Mutating a minibinder against an alanine N-acetyltransferase

The target is [ribosomal protein bS18]-alanine N-acetyltransferase from Actinomycetaceae.

Target sequence: MVPARVGDLRELVRLEGLLFPEDPWTEGMLREELASASSHYLIARADGAACGYGGVRALGDQGDIMTIGVVPGARGRSVGSRLLDGLIAWARRAGADELFLDVRASNDAAIGLYLSRGFEAVGRRRRYFRNPVEDALVMRLAALAGGPPGRPSN

Starting minibinder, 93 residues: QEEPPISFLEAESIYRYLSARYPGDERALSVVVMAFRAHHFPPPGAELSPDERRRVRAKLDDARAALSALAESAPPEDAELIERLLDLIEYLR

In silico complex, binder last:
Amino acid sequence: MVPARVGDLRELVRLEGLLFPEDPWTEGMLREELASASSHYLIARADGAACGYGGVRALGDQGDIMTIGVVPGARGRSVGSRLLDGLIAWARRAGADELFLDVRASNDAAIGLYLSRGFEAVGRRRRYFRNPVEDALVMRLAALAGGPPGRPSN
Amino acid sequence: QEEPPISFLEAESIYRYLSARYPGDERALSVVVMAFRAHHFPPPGAELSPDERRRVRAKLDDARAALSALAESAPPEDAELIERLLDLIEYLR
Repeated sequence: MVPARVGDLRELVRLEGLLFPEDPWTEGMLREELASASSHYLIARADGAACGYGGVRALGDQGDIMTIGVVPGARGRSVGSRLLDGLIAWARRAGADELFLDVRASNDAAIGLYLSRGFEAVGRRRRYFRNPVEDALVMRLAALAGGPPGRPSN
Repeated sequence: QEEPPISFLEAESIYRYLSARYPGDERALSVVVMAFRAHHFPPPGAELSPDERRRVRAKLDDARAALSALAESAPPEDAELIERLLDLIEYLR
């Protein structure tokens, strides 16, 4: 896993359209995310080709997993879990006490991955997603909150 | 849709500057930038319910009160930056 840079923008645009075709972020939106000091994006590569990416934001005490996507041919190789672990690690270093995400309630694979890392279901947003209309499961990782803000290294 | 009064990157830069100078106001500052980010980068296919919109507006109203108070006591340079965030709150409400 390596940090995504503005030079990776074209690959991210391609992956976004492939993995999330229903309402992909535009090139301009992705450029702003890559330039943001409050976000961090990772690219996973296999055999020199990008096979997945993910992003997280953190502002103050709270962070959000923005996306994680892995191409079908790379699924089952722990790419998703390595992306998630990297995003959690960054959010912790950025000072987040907790992470939130919204996931389609029918996405059992993603929910299973999040549960495996200590996320818990904490809410539901009715009819939150469109194309198709679907509830979101709201999940929270409190393990970051267990990381004490009182560390003297500051 | 009308244009926001400042860009997202400008709002984020103002947040970083002001939260370092006024750590007691970081929460109010973060509410504004997080609401702006959700407005500017909505999750694919997501739409807020009326109850969720009301909750976001209430948080923005609380942030407006806190930042208005901060602007009255801040040096003129900082007050100008706070005023840009207050304009952004009105755009987002």

The structures here are computed, not measured, and every effect on binding is a prediction drawn from them.

The first design changes P to L at position 43, P to N at position 44 and E to R at position 52, and is predicted to bind much more weakly than the start. The model cannot place it reliably. The two loop prolines only graze the target but may stiffen the binder, while E52, on helix 3, forms a salt bridge with target R125 that arginine cannot make. Either loss could matter. The start remains the current lead.

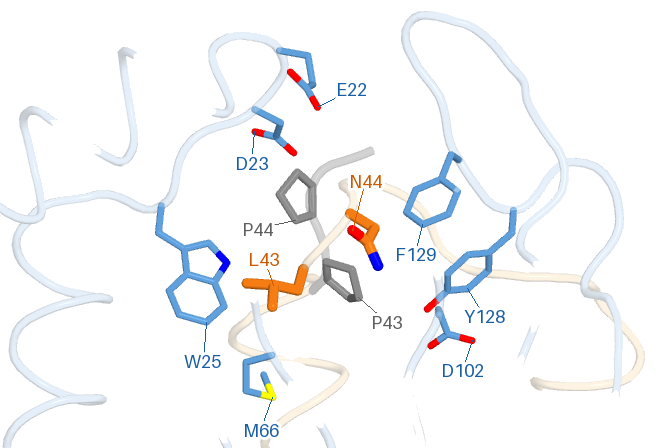
P to L at position 43 and P to N at position 44, overlaid on the earlier pose near target D23, Y128 and F129, with old side chains gray, new ones orange and target residues blue. Here and below, any dashes link polar atoms that lie close in one sampled model; the description keeps to bonds found in a majority of the models.

The next design combines R to F at position 16, H to R at position 40 and P to R at position 42. It is predicted to bind much more tightly. On helix 1, F16 keeps the contact with target A37 and also reaches target L59, a nonpolar pair that suits an aromatic ring. On helix 2, R40 turns a hydrogen bond with target E32 into a salt bridge. In the loop, position 42 trades a backbone hydrogen bond to target W25 for contact with target Y128. Hydrogen bonds to the target backbone are lost elsewhere, and no single mutation can take the credit. All three carry forward in the current lead.

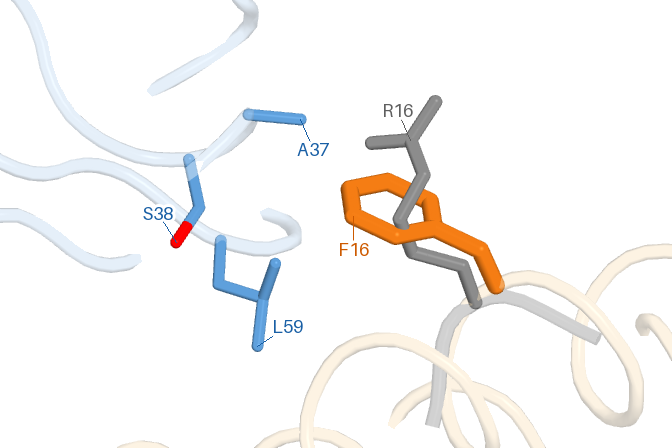
R to F at position 16, with target A37, S38 and L59.

Changing R to S at position 37 is predicted to improve binding greatly. In the current lead, this helix 2 arginine lies against target M66 and R57, putting two positive charges close together. Serine still touches target R57 and forms a hydrogen bond with it, so the gain probably comes from replacing repulsion with a small polar partner. This design becomes the current lead.

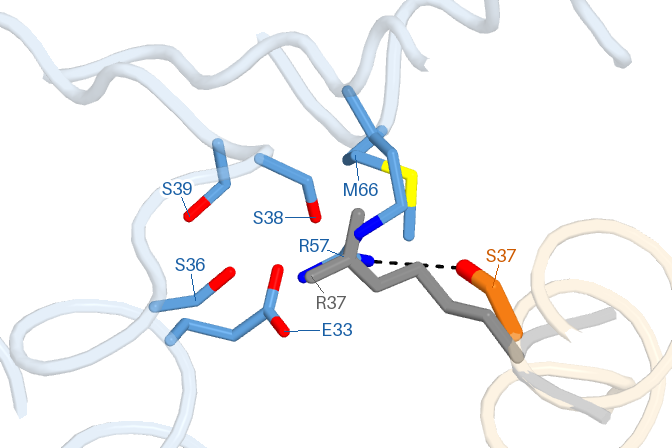
R to S at position 37, with target E33, R57 and M66 among its neighbors.

With E to V at position 12, the design is far less likely to bind, by the model. The binder's E12 hydrogen bonds to target S36 and S38 and to the backbone of target A37 and S38. Valine's side chain can make none of these bonds, which may explain why no dependable pose emerges. The current lead keeps E12.

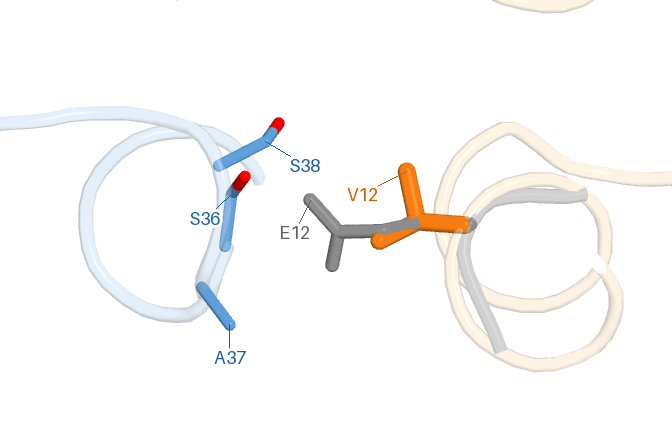
E to V at position 12, overlaid on the earlier pose beside target S36, A37 and S38.

A design with L to F at position 9, A to P at position 46 and E to A at position 52 is predicted to bind much more weakly. L9 rests against target E32, A35 and S36, and A46 against target Y128, but neither replacement holds a stable contact. A52 gives up the salt bridge to target R125, and the binder shifts. With three sites disturbed together, the cause cannot be singled out, and none of the mutations is kept.

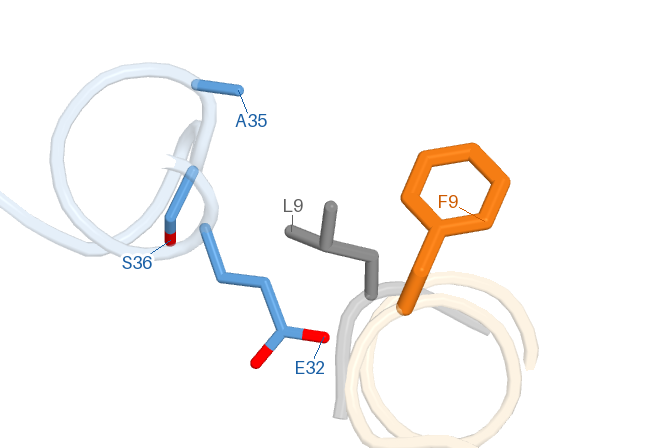
L to F at position 9, with target E32, A35 and S36.

Mutating M to R at position 34 leaves predicted binding about the same. The methionine lies across target R57, L59, Q62 and G63. Arginine keeps the contact with target Q62 and hydrogen bonds to the backbone of target L59, so a polar bond may offset the lost packing. The current lead is unchanged.

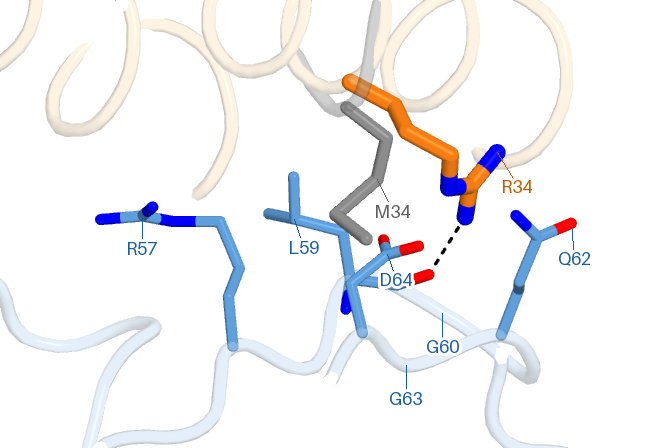
M to R at position 34, near target R57, L59, Q62 and G63.

Next come E to G at position 26, E to D at position 52 and A to R at position 58, which together have little predicted effect on binding. Position 26 loses its hydrogen bond to the backbone of target G60, while the binder's Y15 gains one there. D52 preserves the salt bridge with target R125, and position 58 has no lasting target contact either way. The changes appear to be mild or to balance out, and they are not carried forward.

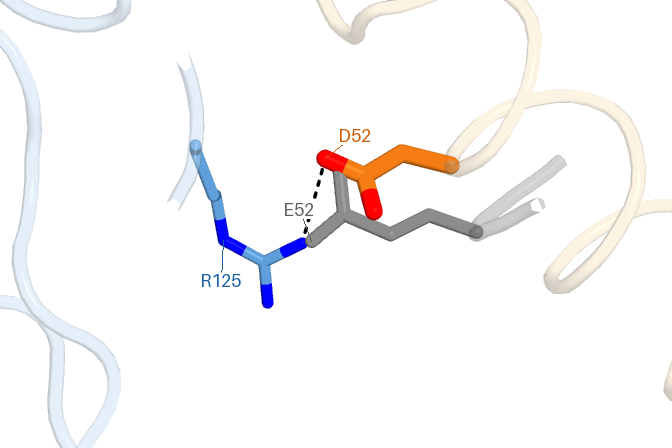
E to D at position 52, with target R125.

Combining E to G at position 12, Y to L at position 15 and M to T at position 34 is predicted to impair binding severely. The model finds no convincing arrangement for the complex. Glycine removes the side chain that bonds to target S36 through S38, and the other mutations shrink residues that touch target L59. Losing E12 is a plausible cause, given the valine result, but all three may contribute. The current lead stands.

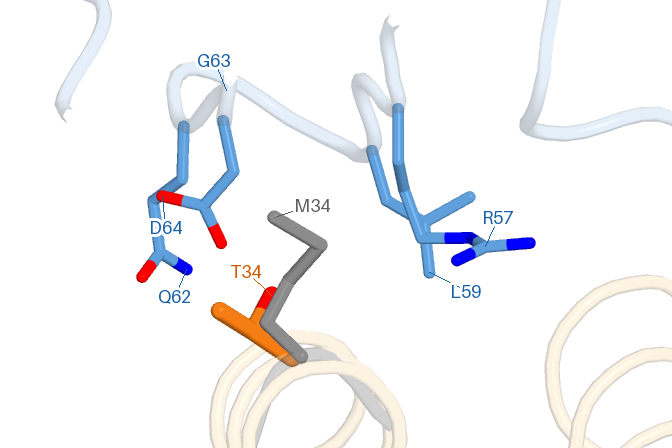
M to T at position 34, overlaid on the earlier pose near target R57, L59 and Q62.

After F to E at position 8, the binder is predicted to bind more weakly. Its F8 ring leans on target R57. Glutamate forms a salt bridge with that arginine, but also sits close to the negative charges of target E32 and E33. Repulsion and the loss of the ring probably outweigh the new pairing, so a charge needs to be judged against all its neighbors. F8 stays.

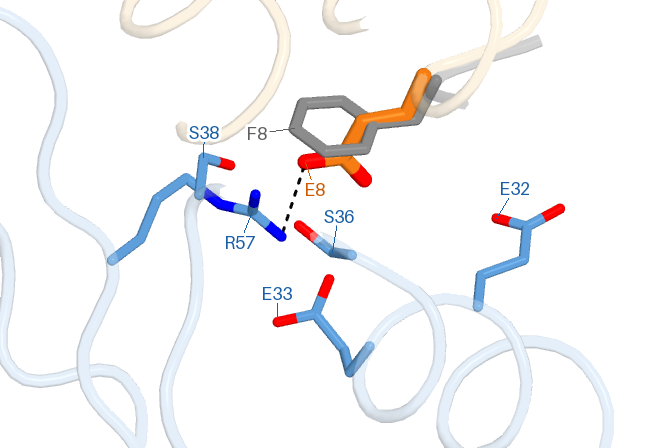
F to E at position 8, near target E32, E33 and R57.

Swapping R to N at position 40 gives a design about as likely to bind, by the model. R40 forms salt bridges with target E32 and E33, whereas asparagine only brushes target M29. Those bridges apparently add little overall, perhaps because water competes for the charges. The current lead retains R40.

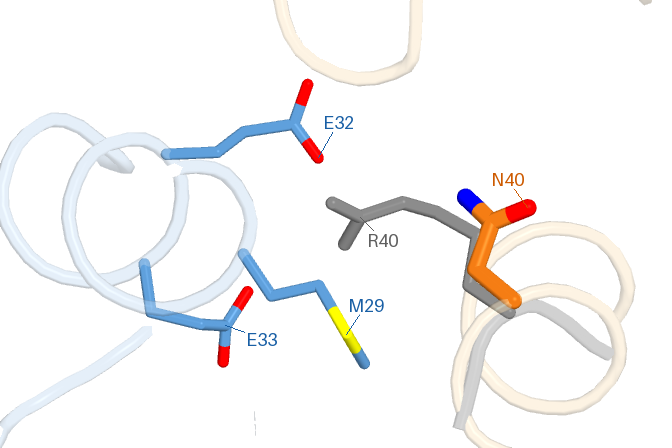
R to N at position 40, with target M29, E32 and E33.

The design carrying E to K at position 12, Y to I at position 15 and G to K at position 45 is much less likely to bind, by the model. No trustworthy pose is available, so the explanation rests on the old contacts. Lysine cannot accept hydrogen bonds as E12 does, isoleucine may fit target L59 differently, and replacing glycine could distort the binder backbone where it bonds to target R130. The mutations are dropped.

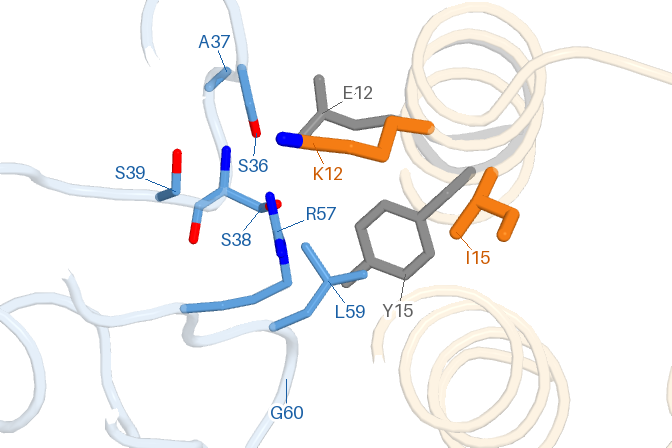
E to K at position 12 and Y to I at position 15, overlaid on the earlier pose near target S36, A37, S38 and L59.

Changing P to W at position 44 is predicted to impair binding. The proline sits against target D23, while the much larger tryptophan finds no consistent partner. The binder moves, making some new contacts but losing those of L9 with target A35 and E26 with target G60. Proline may help hold the loop in a shape that suits the rest of the interface, and it stays in the current lead.

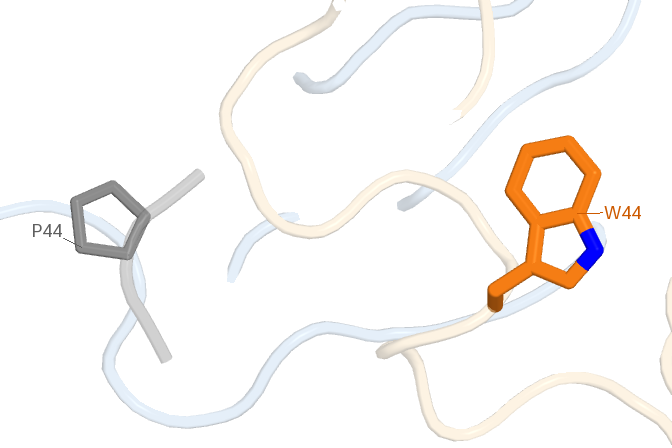
P to W at position 44, with the old binder overlaid on the new pose and no target residue near enough to draw.

With L to K at position 9, the design is predicted to bind far more weakly. The leucine nestles against target E32, A35 and S36, and with lysine the model cannot settle on a pose. Although target E32 offers an opposite charge, this spot seems to favor a compact nonpolar side chain. L9 is retained.

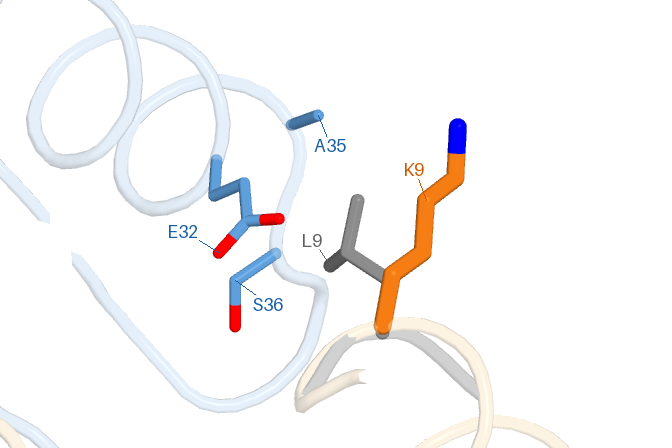
L to K at position 9, overlaid on the earlier pose beside target E32, A35 and S36.

Together, F to G at position 8, F to P at position 41 and L to G at position 48 are predicted to impair binding sharply. Position 8 loses its contact with target R57. F41 spans target W25, M29, E33 and M66, of which proline keeps only W25, and proline may also disturb helix 2. Position 48 hardly meets the target before or after. The missing rings are the likeliest explanation, though their effects are not separated here. The current lead is unchanged.

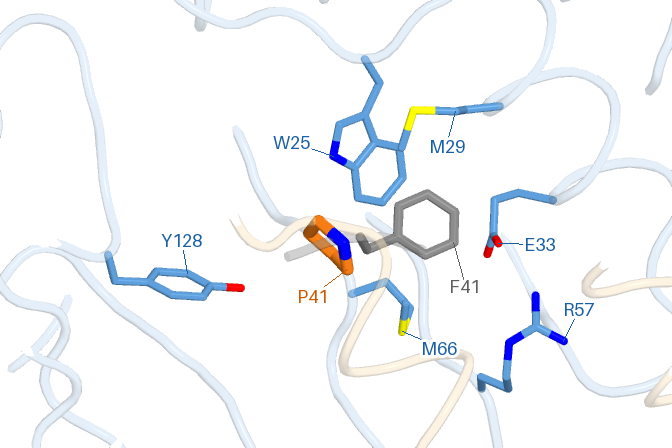
F to P at position 41, near target W25, M29, E33 and M66.

Predicted binding holds roughly steady with D to S at position 25. Neither side chain at this binder loop position makes a persistent contact with the target, which fits the lack of an effect. The mutation is not adopted.

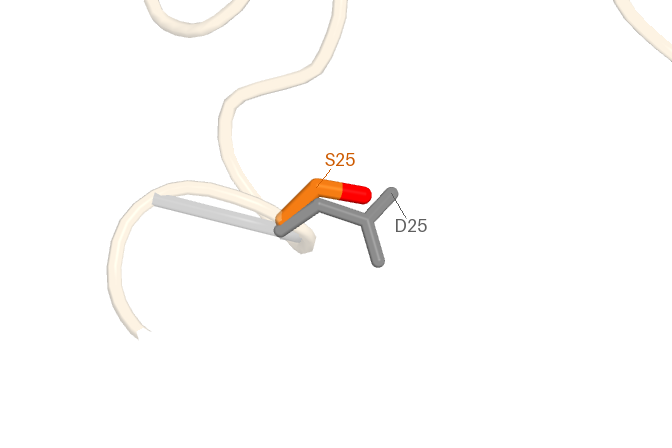
D to S at position 25, with no target residue near enough to draw.

On its own, E to D at position 52 makes no appreciable difference to predicted binding. The shorter aspartate loses some packing against target R125 but keeps the salt bridge, suggesting that side chain length has some leeway when the charge is preserved. The current lead keeps E52.

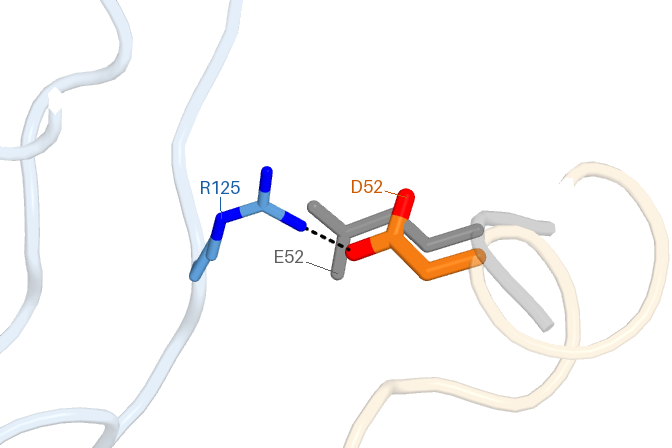
E to D at position 52, beside target R125.

A design with F to W at position 8, F to H at position 16 and A to I at position 46 is predicted to bind much more weakly. W8 still meets target R57 and adds target E32, and I46 still meets target Y128. H16, however, only skims target S38 and L59, where F16 lay against A37 and L59. The binder's S30 also loses target L59. Poorer coverage of that nonpolar patch is a reasonable explanation, though the other two mutations may share the blame. None is kept.

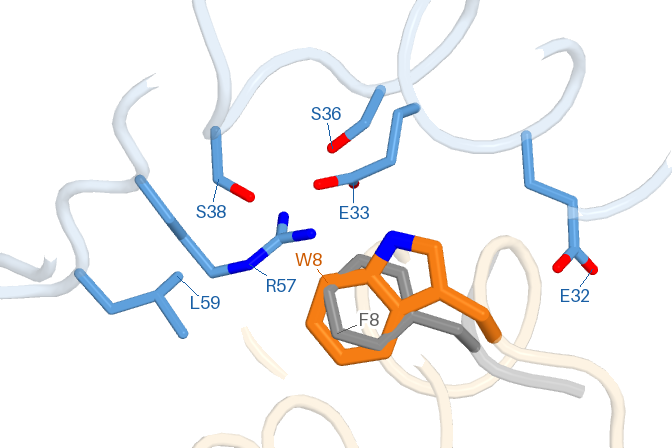
F to W at position 8, near target E32, E33 and R57.

The best design of the series carries R to F at position 16, R to S at position 37, H to R at position 40 and P to R at position 42. It is predicted to bind much more tightly than the start, and its interface is modeled with confidence.

Final sequence: QEEPPISFLEAESIYFYLSARYPGDERALSVVVMAFSAHRFRPPGAELSPDERRRVRAKLDDARAALSALAESAPPEDAELIERLLDLIEYLR

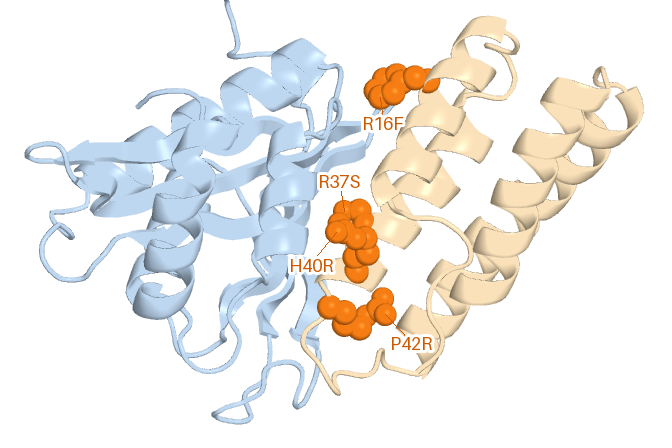
The whole final complex, with the target pale blue, the binder pale orange and the side chains that differ from the start as orange spheres.

On the binder's helix 1, the predictions favor glutamate at position 12 to hydrogen bond with target S36 through S38, leucine at position 9 against target A35 and its neighbors, and phenylalanine at position 8 against target R57. On helix 2, they favor a small, neutral hydrogen bonding residue at position 37, also facing target R57. In the following loop, they prefer proline to tryptophan at position 44. Each of these preferences rests on a single mutation.

Combined mutations give less direct support to phenylalanine at position 16 over target A37 and L59, phenylalanine at position 41 against target W25, M29 and M66, and an acidic residue at position 52 beside target R125. There is room to vary elsewhere, since serine at position 25, arginine at position 34 and asparagine at position 40 each leave predicted binding about the same.

The model argues against a positive charge at position 37 next to target R57, a negative charge at position 8 next to target E32 and E33, lysine at position 9, and losing the hydrogen bonds of position 12. Overall, it favors a binder that covers the target's nonpolar patches, bonds to its serine-rich loop and keeps like charges apart.